The target was ribosome-binding factor A from unclassified Elusimicrobiota.

Target sequence: MQGYRRSVRVAELLQQEISKLMLEMQEKGGMGFITITGVKLSDDLQNARVFYSVIGSDDEIAQSHKILKESLSEIRHMVAIRLNLRRTPVINFEYDETPEKASRVFEILEKIKIEEPPAEETAPKEDAPEKK

Starting minibinder sequence: DEDEERRYLRRLYYHILAAAIRRVDRKLVERALKKLQKLYLEEDNPEAVQNFQNYARQAQRLLRRRERERRRRRQ

Predicted structure:
Amino acid sequence: MQGYRRSVRVAELLQQEISKLMLEMQEKGGMGFITITGVKLSDDLQNARVFYSVIGSDDEIAQSHKILKESLSEIRHMVAIRLNLRRTPVINFEYDETPEKASRVFEILEKIKIEEPPAEETAPKEDAPEKK
Amino acid sequence: DEDEERRYLRRLYYHILAAAIRRVDRKLVERALKKLQKLYLEEDNPEAVQNFQNYARQAQRLLRRRERERRRRRQ
Repeated sequence: MQGYRRSVRVAELLQQEISKLMLEMQEKGGMGFITITGVKLSDDLQNARVFYSVIGSDDEIAQSHKILKESLSEIRHMVAIRLNLRRTPVINFEYDETPEKASRVFEILEKIKIEEPPAEETAPKEDAPEKK
Repeated sequence: DEDEERRYLRRLYYHILAAAIRRVDRKLVERALKKLQKLYLEEDNPEAVQNFQNYARQAQRLLRRRERERRRRRQ
């Protein structure tokens, strides 16, 4: 039997349900674009770490953090209903921001560019970046 | 394990997608979304595919908004 796979399977269901809820919440406006990048569920199924990122204006990012914090119990409740859980894990949202991952992402992007045939010319990005 | 690697790849491509949107890089957004969709199609989970398609539509809408904002600042 797959004891450790149960926590992984439930984590995938959590990610799907929470992502679905984020899309519904974003339709109300005022939030940034939220991506659930991963969920890690403890082996005893009592604690879920939900990693997310937000893209938007400074105001949208701040509002997104606030809304997630204020909606935590509602999100936990909806997850419990959808997954038919008798004991819902404690949900903790963690902002997914790592400089190492960003650097590694950039390296992979360069490799993908080389491996894919150029379908169209790459737009020249010759202007120097000058923004904050 | 294949399940762990698939989850790692999805997380990685979500990070690539976020970076592409921040850079307003349309071609990279399209590549990242295509890779993610392929991963979901391989999982034999129609609800996950539908959820991803809804997410992708909103990501493309955000990209278009950022492209408009970039044009206005140039003028």

Every structure and outcome here reflects a computational prediction of the interface, and none was measured in a lab.

R22M on the binder sent predicted binding far above that of the starting design. In the binder's first helix, Arg22 had rested against target Ile55, whereas Met22 only grazed it. The binder shifted, bringing its His15 onto target Thr98 and parting its Arg65 from target Glu60. Removing a charge beside a hydrophobic residue may have allowed a better overall fit. This variant became the reference, the design to build on and compare against.

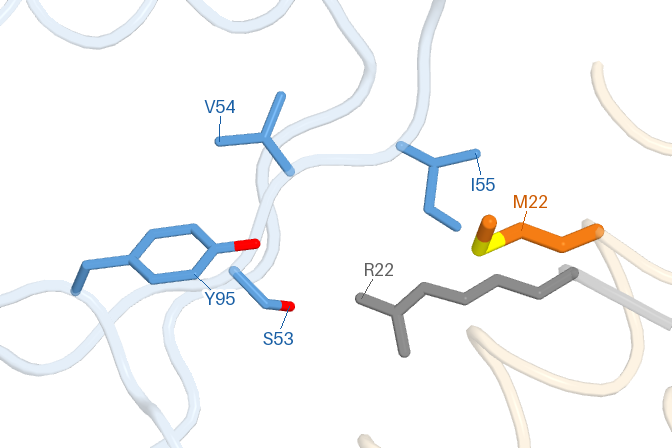
R22M near target Ser53, Val54, Ile55 and Tyr95, with the old side chain gray, the new one orange and target residues blue. Throughout, dashed lines are the polar contacts of just the one model drawn; a bond that most other predictions lack is treated as absent in the text.

The predicted consequence of R11Y, Y13E and R61L together was greatly weakened binding. Binder Tyr11 kept the arginine's contact with target Thr37 but could not replace its salt bridge to Asp96. Binder position 13 had no stable partner before or after, and position 61 lost a faint contact with target Glu27. The missing salt bridge may have mattered, but the binder also moved, and no single substitution could be blamed.

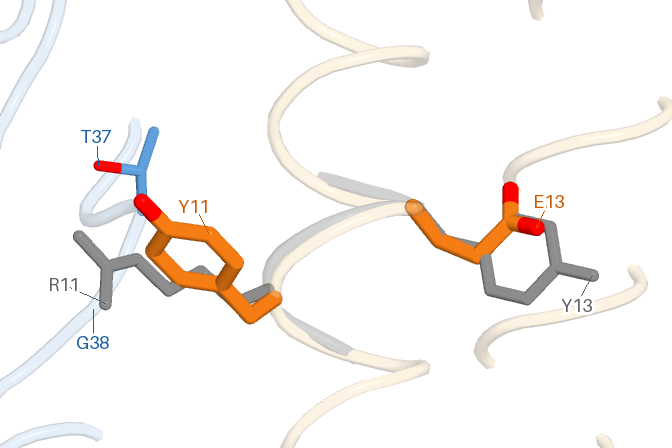
R11Y and Y13E with target Thr37 and Gly38, the old binder overlaid on the new pose.

The binder with N51T was a much weaker predicted hit than the reference. In the third helix, Asn51 had brushed target Gln16 and Lys20. Thr51 settled against Lys20 as the pose changed, and binder Ala48 lost target Gln16. Threonine branches close to the backbone and may have fitted this helical site awkwardly.

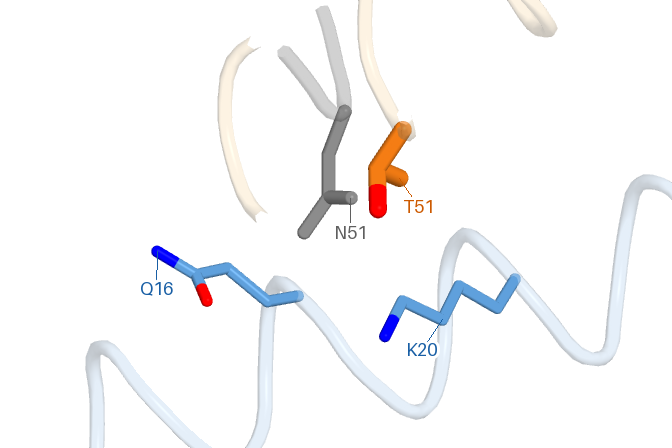
N51T beside target Gln16 and Lys20.

The D3I mutant looked like an improvement in the prediction. Near the start of the binder's first helix, Asp3 had made no lasting contact, but Ile3 lay against target Tyr4 and Val8, probably giving them a welcome hydrophobic partner. Binder Arg7 also left target Val8 for a salt bridge with Glu12 and a hydrogen bond to the Val39 backbone. D3I joined R22M in the reference.

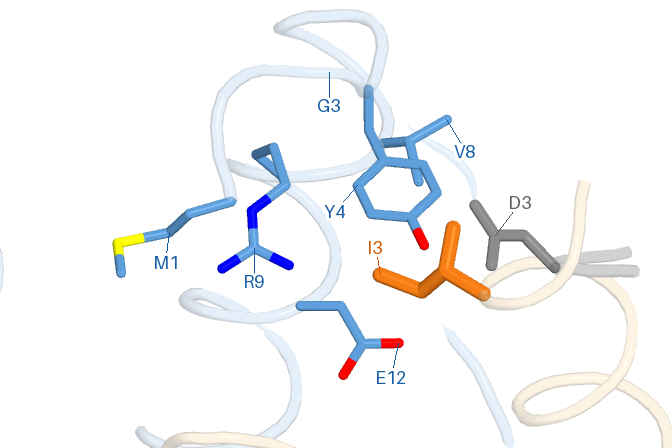
D3I among target residues including Tyr4, Val8, Arg9 and Glu12.

The computed verdict on L12I was essentially unchanged binding. Leu12, in the binder's first helix, had touched target Ile108, while Ile12 met Lys101 and Val105 instead. One modest nonpolar contact apparently stood in for another, and the reference kept leucine.

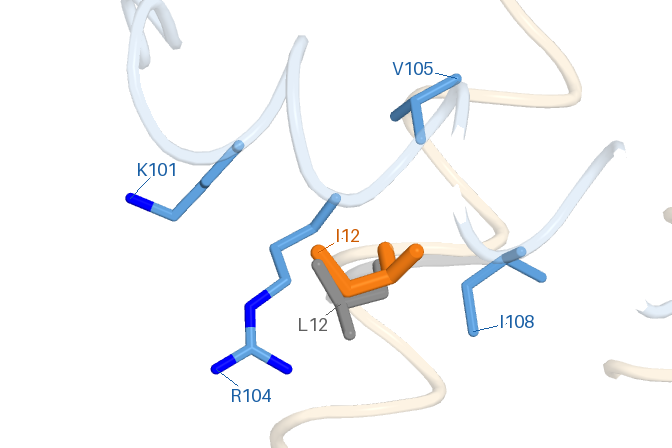
L12I with target Lys101, Arg104, Val105 and Ile108.

Against the target, the K27R variant was predicted to perform on par with the reference. Neither side chain at this second-helix position engaged the target consistently, and the positive charge was conserved. A new contact between binder His15 and target Ala102 brought no evident benefit, so Lys27 stayed.

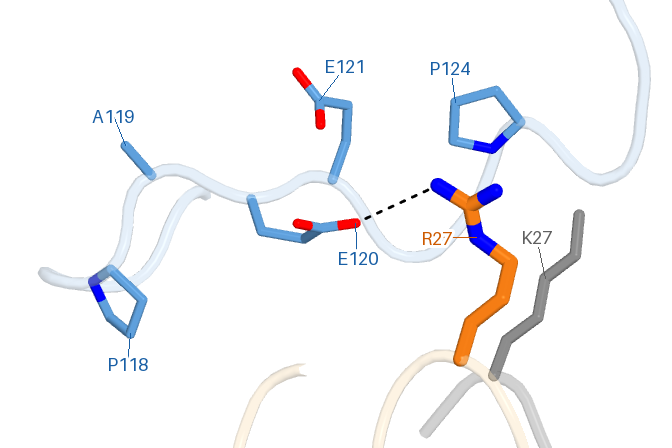
K27R with target Pro118, Ala119, Glu120, Glu121 and Pro124.

L12Y, Y14V and H15E on the binder sent modelled binding far below the reference. In the first helix, Leu12 had contacted target Ile108, binder Tyr14 had covered target Thr35 and Thr37, and binder His15 had hydrogen-bonded to target Asp96. The variant could not be placed reliably, so its contacts were unknown. Losing an aromatic ring and putting an acid near Asp96 were both plausible costs, though they could not be separated.

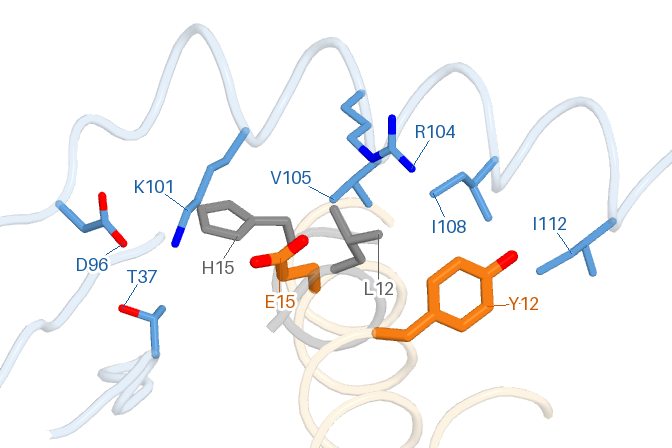
H15E and L12Y with target residues including Thr37, Asp96, Lys101 and Ile108.

The expected consequence of Y55F was a severe weakening of binding. Tyr55, in the binder's third helix, had nestled against target Leu23, Phe33 and Thr35 while hydrogen-bonding to Thr35. Phenylalanine kept those neighbours but lacked the hydroxyl for the bond, and the binder shifted. That small polar group appeared to fix the ring's position in a way hydrophobic contact alone could not.

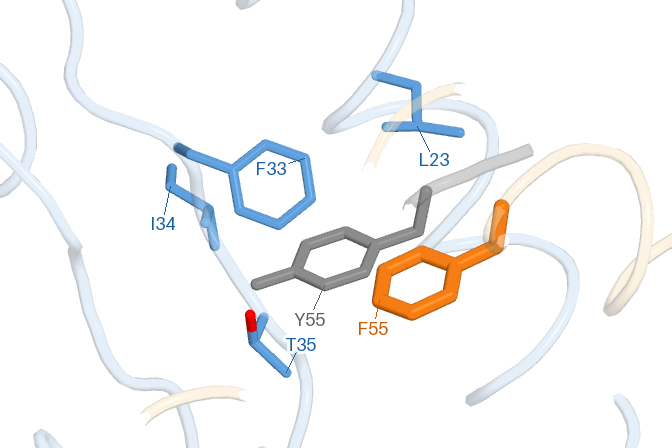
Y55F beside target Leu23, Phe33, Ile34 and Thr35.

The binder with R11I, Y55K and A59V came out as a far weaker predicted hit, with no dependable docked arrangement. In the reference, binder Arg11 had paired with target Asp96, while binder Tyr55 and Ala59 both met target Phe33. A lost salt bridge, a charge in a hydrophobic patch or crowding from valine could each have contributed. None of these substitutions was kept.

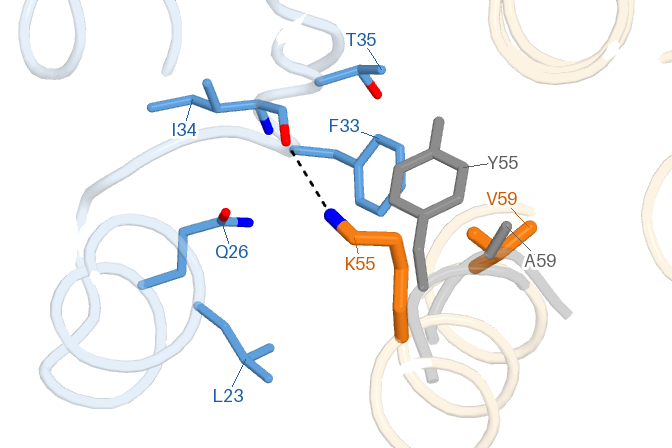
Y55K and A59V with target Leu23, Gln26, Phe33, Ile34 and Thr35.

The mutant combining D1S, R7M and R11T looked like a step forward in modelled binding. Binder position 1 gave up a marginal contact with target Tyr4. Binder Met7 lay against target Ala11 and Glu12, replacing the arginine's salt bridge and backbone hydrogen bond. Binder Thr11 lost the salt bridge to target Asp96, but it also removed a positive charge near Lys40 and hydrogen-bonded to the backbone of Thr37.

The binder settled differently, with its Glu4 on target Val8, its Arg6 paired with target Glu12 and its His15 on target Pro99. The new arrangement seemingly outweighed the lost salt bridges, although the credit belonged to the set. All three substitutions entered the reference.

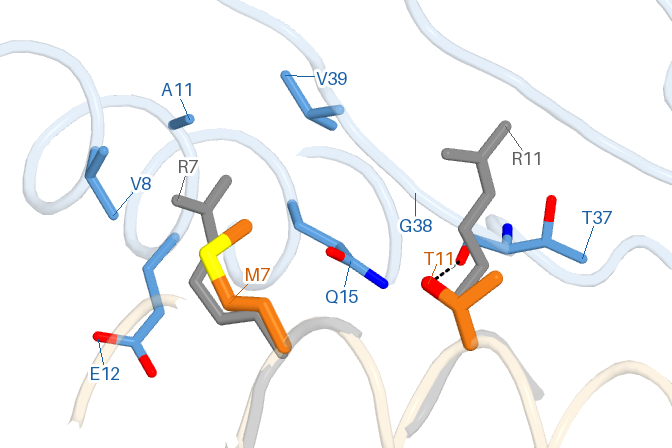
R7M and R11T with target residues including Ala11, Glu12, Thr37 and Val39, the old binder overlaid on the new pose.

The verdict on T11V was sharply reduced predicted binding. Valine resembles threonine in shape but has a methyl in place of the hydroxyl. Binder Val11 lost the hydrogen bond to the target's Thr37 backbone and only skimmed Thr37 and Gly38. Among other changes, binder Arg6 lost its salt bridge to target Glu12. This close comparison suggested that the hydroxyl anchored the first helix to the target's strand in this pose.

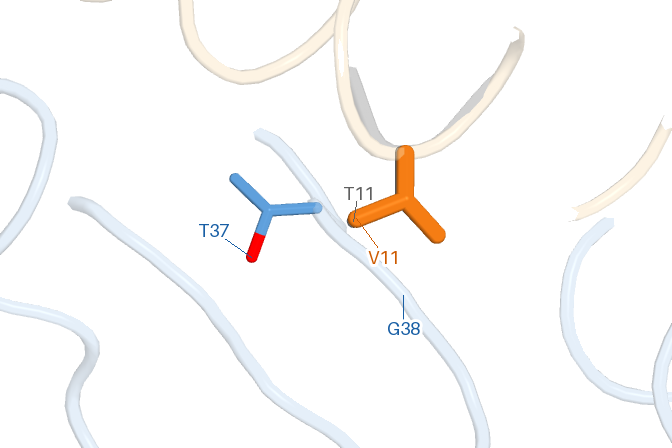
T11V beside target Thr37 and Gly38.

Against the target, the I21F variant was computed to perform far worse than the reference. Both side chains at this first-helix position contacted target Ile55, and binder Met7 and Arg10 even gained contacts elsewhere. The contacts did not explain the drop, though the larger, rigid ring may have fitted poorly.

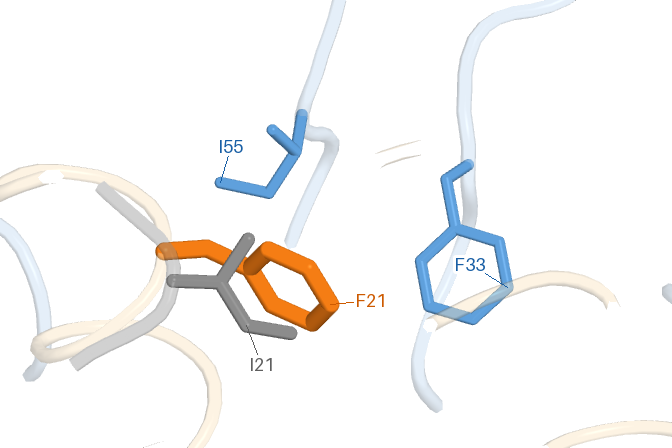
I21F beside target Phe33 and Ile55.

H15N on the binder brought predicted binding down relative to the reference. His15 had reached target Thr37, Asp96, Thr98 and Pro99, with a hydrogen bond to Asp96. Asn15 retained only Thr37 and Thr98, and binder Ile3 lost target Arg9. Asparagine can also donate hydrogen bonds, but it probably lacked the reach and shape to span this site.

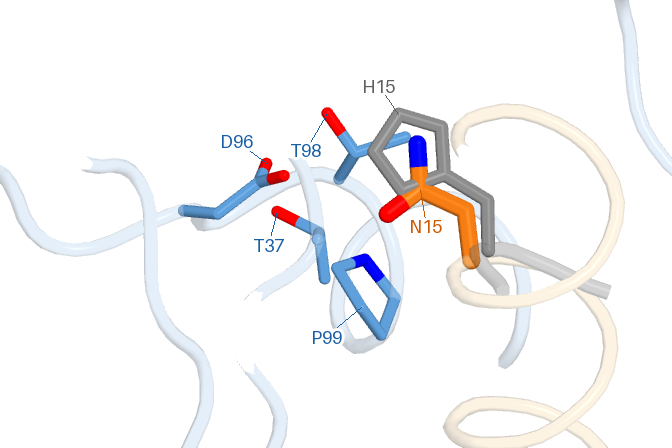
H15N with target Thr37, Asp96, Thr98 and Pro99.

The modelled consequence of H15L, M22N and E43R was much weaker binding, with no trustworthy placement on the target. Leucine could not reproduce the hydrogen bond from binder His15 to target Asp96. Binder Met22 had by now come to rest against target Ile55, Pro99, Glu100 and Ser103, a surface that a short, polar asparagine might cover poorly. Replacing Glu43 in the binder's second helix could have eased repulsion from target Glu12, but any such benefit was hidden in the combination.

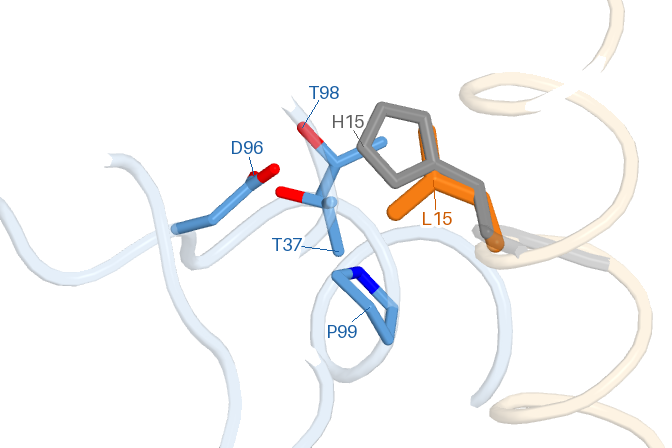
H15L with target Thr37, Asp96, Thr98 and Pro99, the variant overlaid on the earlier design's pose.

The binder with D25P was predicted to be a far weaker hit than the reference. Asp25, in the loop after the binder's first helix, had no regular target partner, yet the variant found no convincing pose. Lost contacts at this position therefore offered no explanation. Proline restricts the backbone and may have disturbed the turn that arranged the helices.

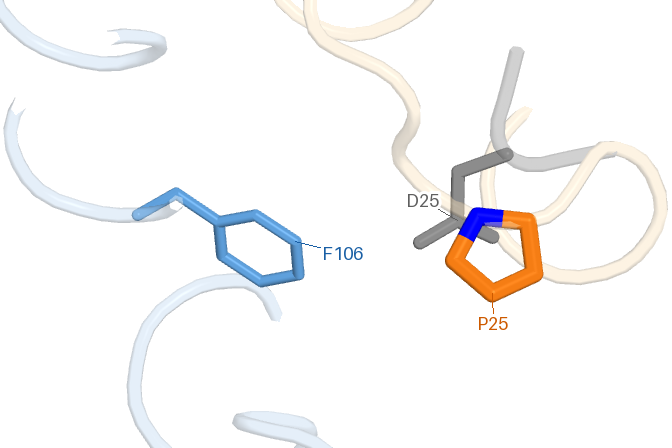
D25P with target Phe106, the variant overlaid on the earlier design's pose.

The R23K mutant looked like a wash in the prediction. At the end of the binder's first helix, lysine reproduced arginine's contacts with target Ser103 and Phe106 and its salt bridge to Glu110. A long side chain with a positive tip seemed sufficient, and the reference retained Arg23.

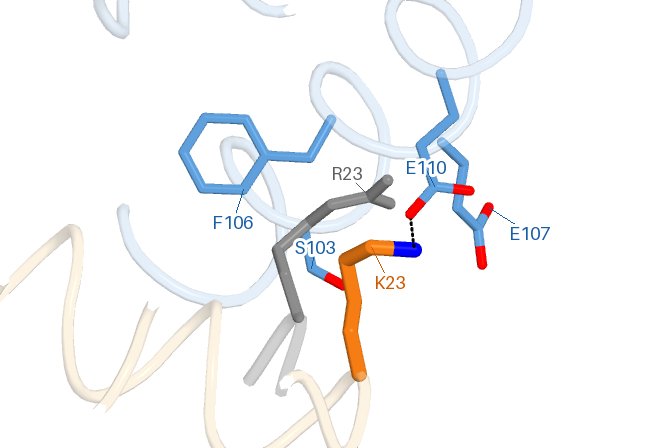
R23K beside target Ser103, Phe106, Glu107 and Glu110.

The computed verdict on H15K, I16L and R23E was reduced binding. Binder Lys15 kept target Thr37 and Thr98 and reached Ile108, but lost Pro99 and the hydrogen bond to Asp96. Binder Leu16 met target Ile108, Leu109 and Ile112, where the reference's isoleucine had been idle. Binder Glu23 lost all of the arginine's contacts, as might be expected of an acid near target Glu110. The added hydrophobic contacts apparently did not repay these losses, though the individual effects remained unresolved.

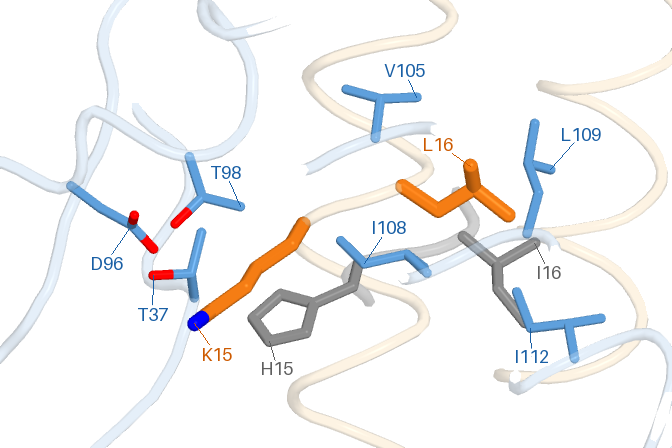
H15K and I16L with target residues including Thr37, Asp96, Thr98, Ile108, Leu109 and Ile112.

The best design overall carried D1S, D3I, R7M, R11T and R22M. Its interface was modelled with confidence, and its predicted binding was far better than that of the starting design.

Final sequence: SEIEERMYLRTLYYHILAAAIMRVDRKLVERALKKLQKLYLEEDNPEAVQNFQNYARQAQRLLRRRERERRRRRQ

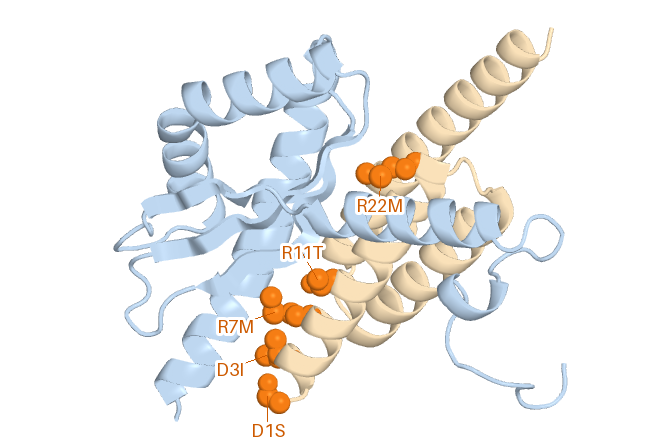
The whole final complex, with the target pale blue, the binder pale orange and the side chains that differ from the start as orange spheres.

The predictions favored a binder whose first and third helices combined hydrophobic contact with precisely placed hydrogen bonds. The best-supported anchors were binder Thr11 to the target's Thr37 backbone, binder Tyr55 to target Thr35, and binder His15 to target Asp96. Around them, the preferred side chains were nonpolar: isoleucine at binder position 3 against target Val8, isoleucine at 21 against target Ile55, and methionine at 22 between target Ile55 and the helix bearing Pro99. Binder Met7 lay on target Ala11 and Glu12, and binder Tyr14 on target Thr35 and Thr37, though neither position was tested alone. Binder position 23 accepted either arginine or lysine opposite target Glu110.

The predictions disfavored removing the binder's hydroxyls at 11 or 55, replacing its His15, and introducing phenylalanine at 21, proline at 25 or threonine at 51. Extra contacts alone did not ensure better predicted binding, which tended to depend on side chains of the right size with their polar groups meeting the right partners.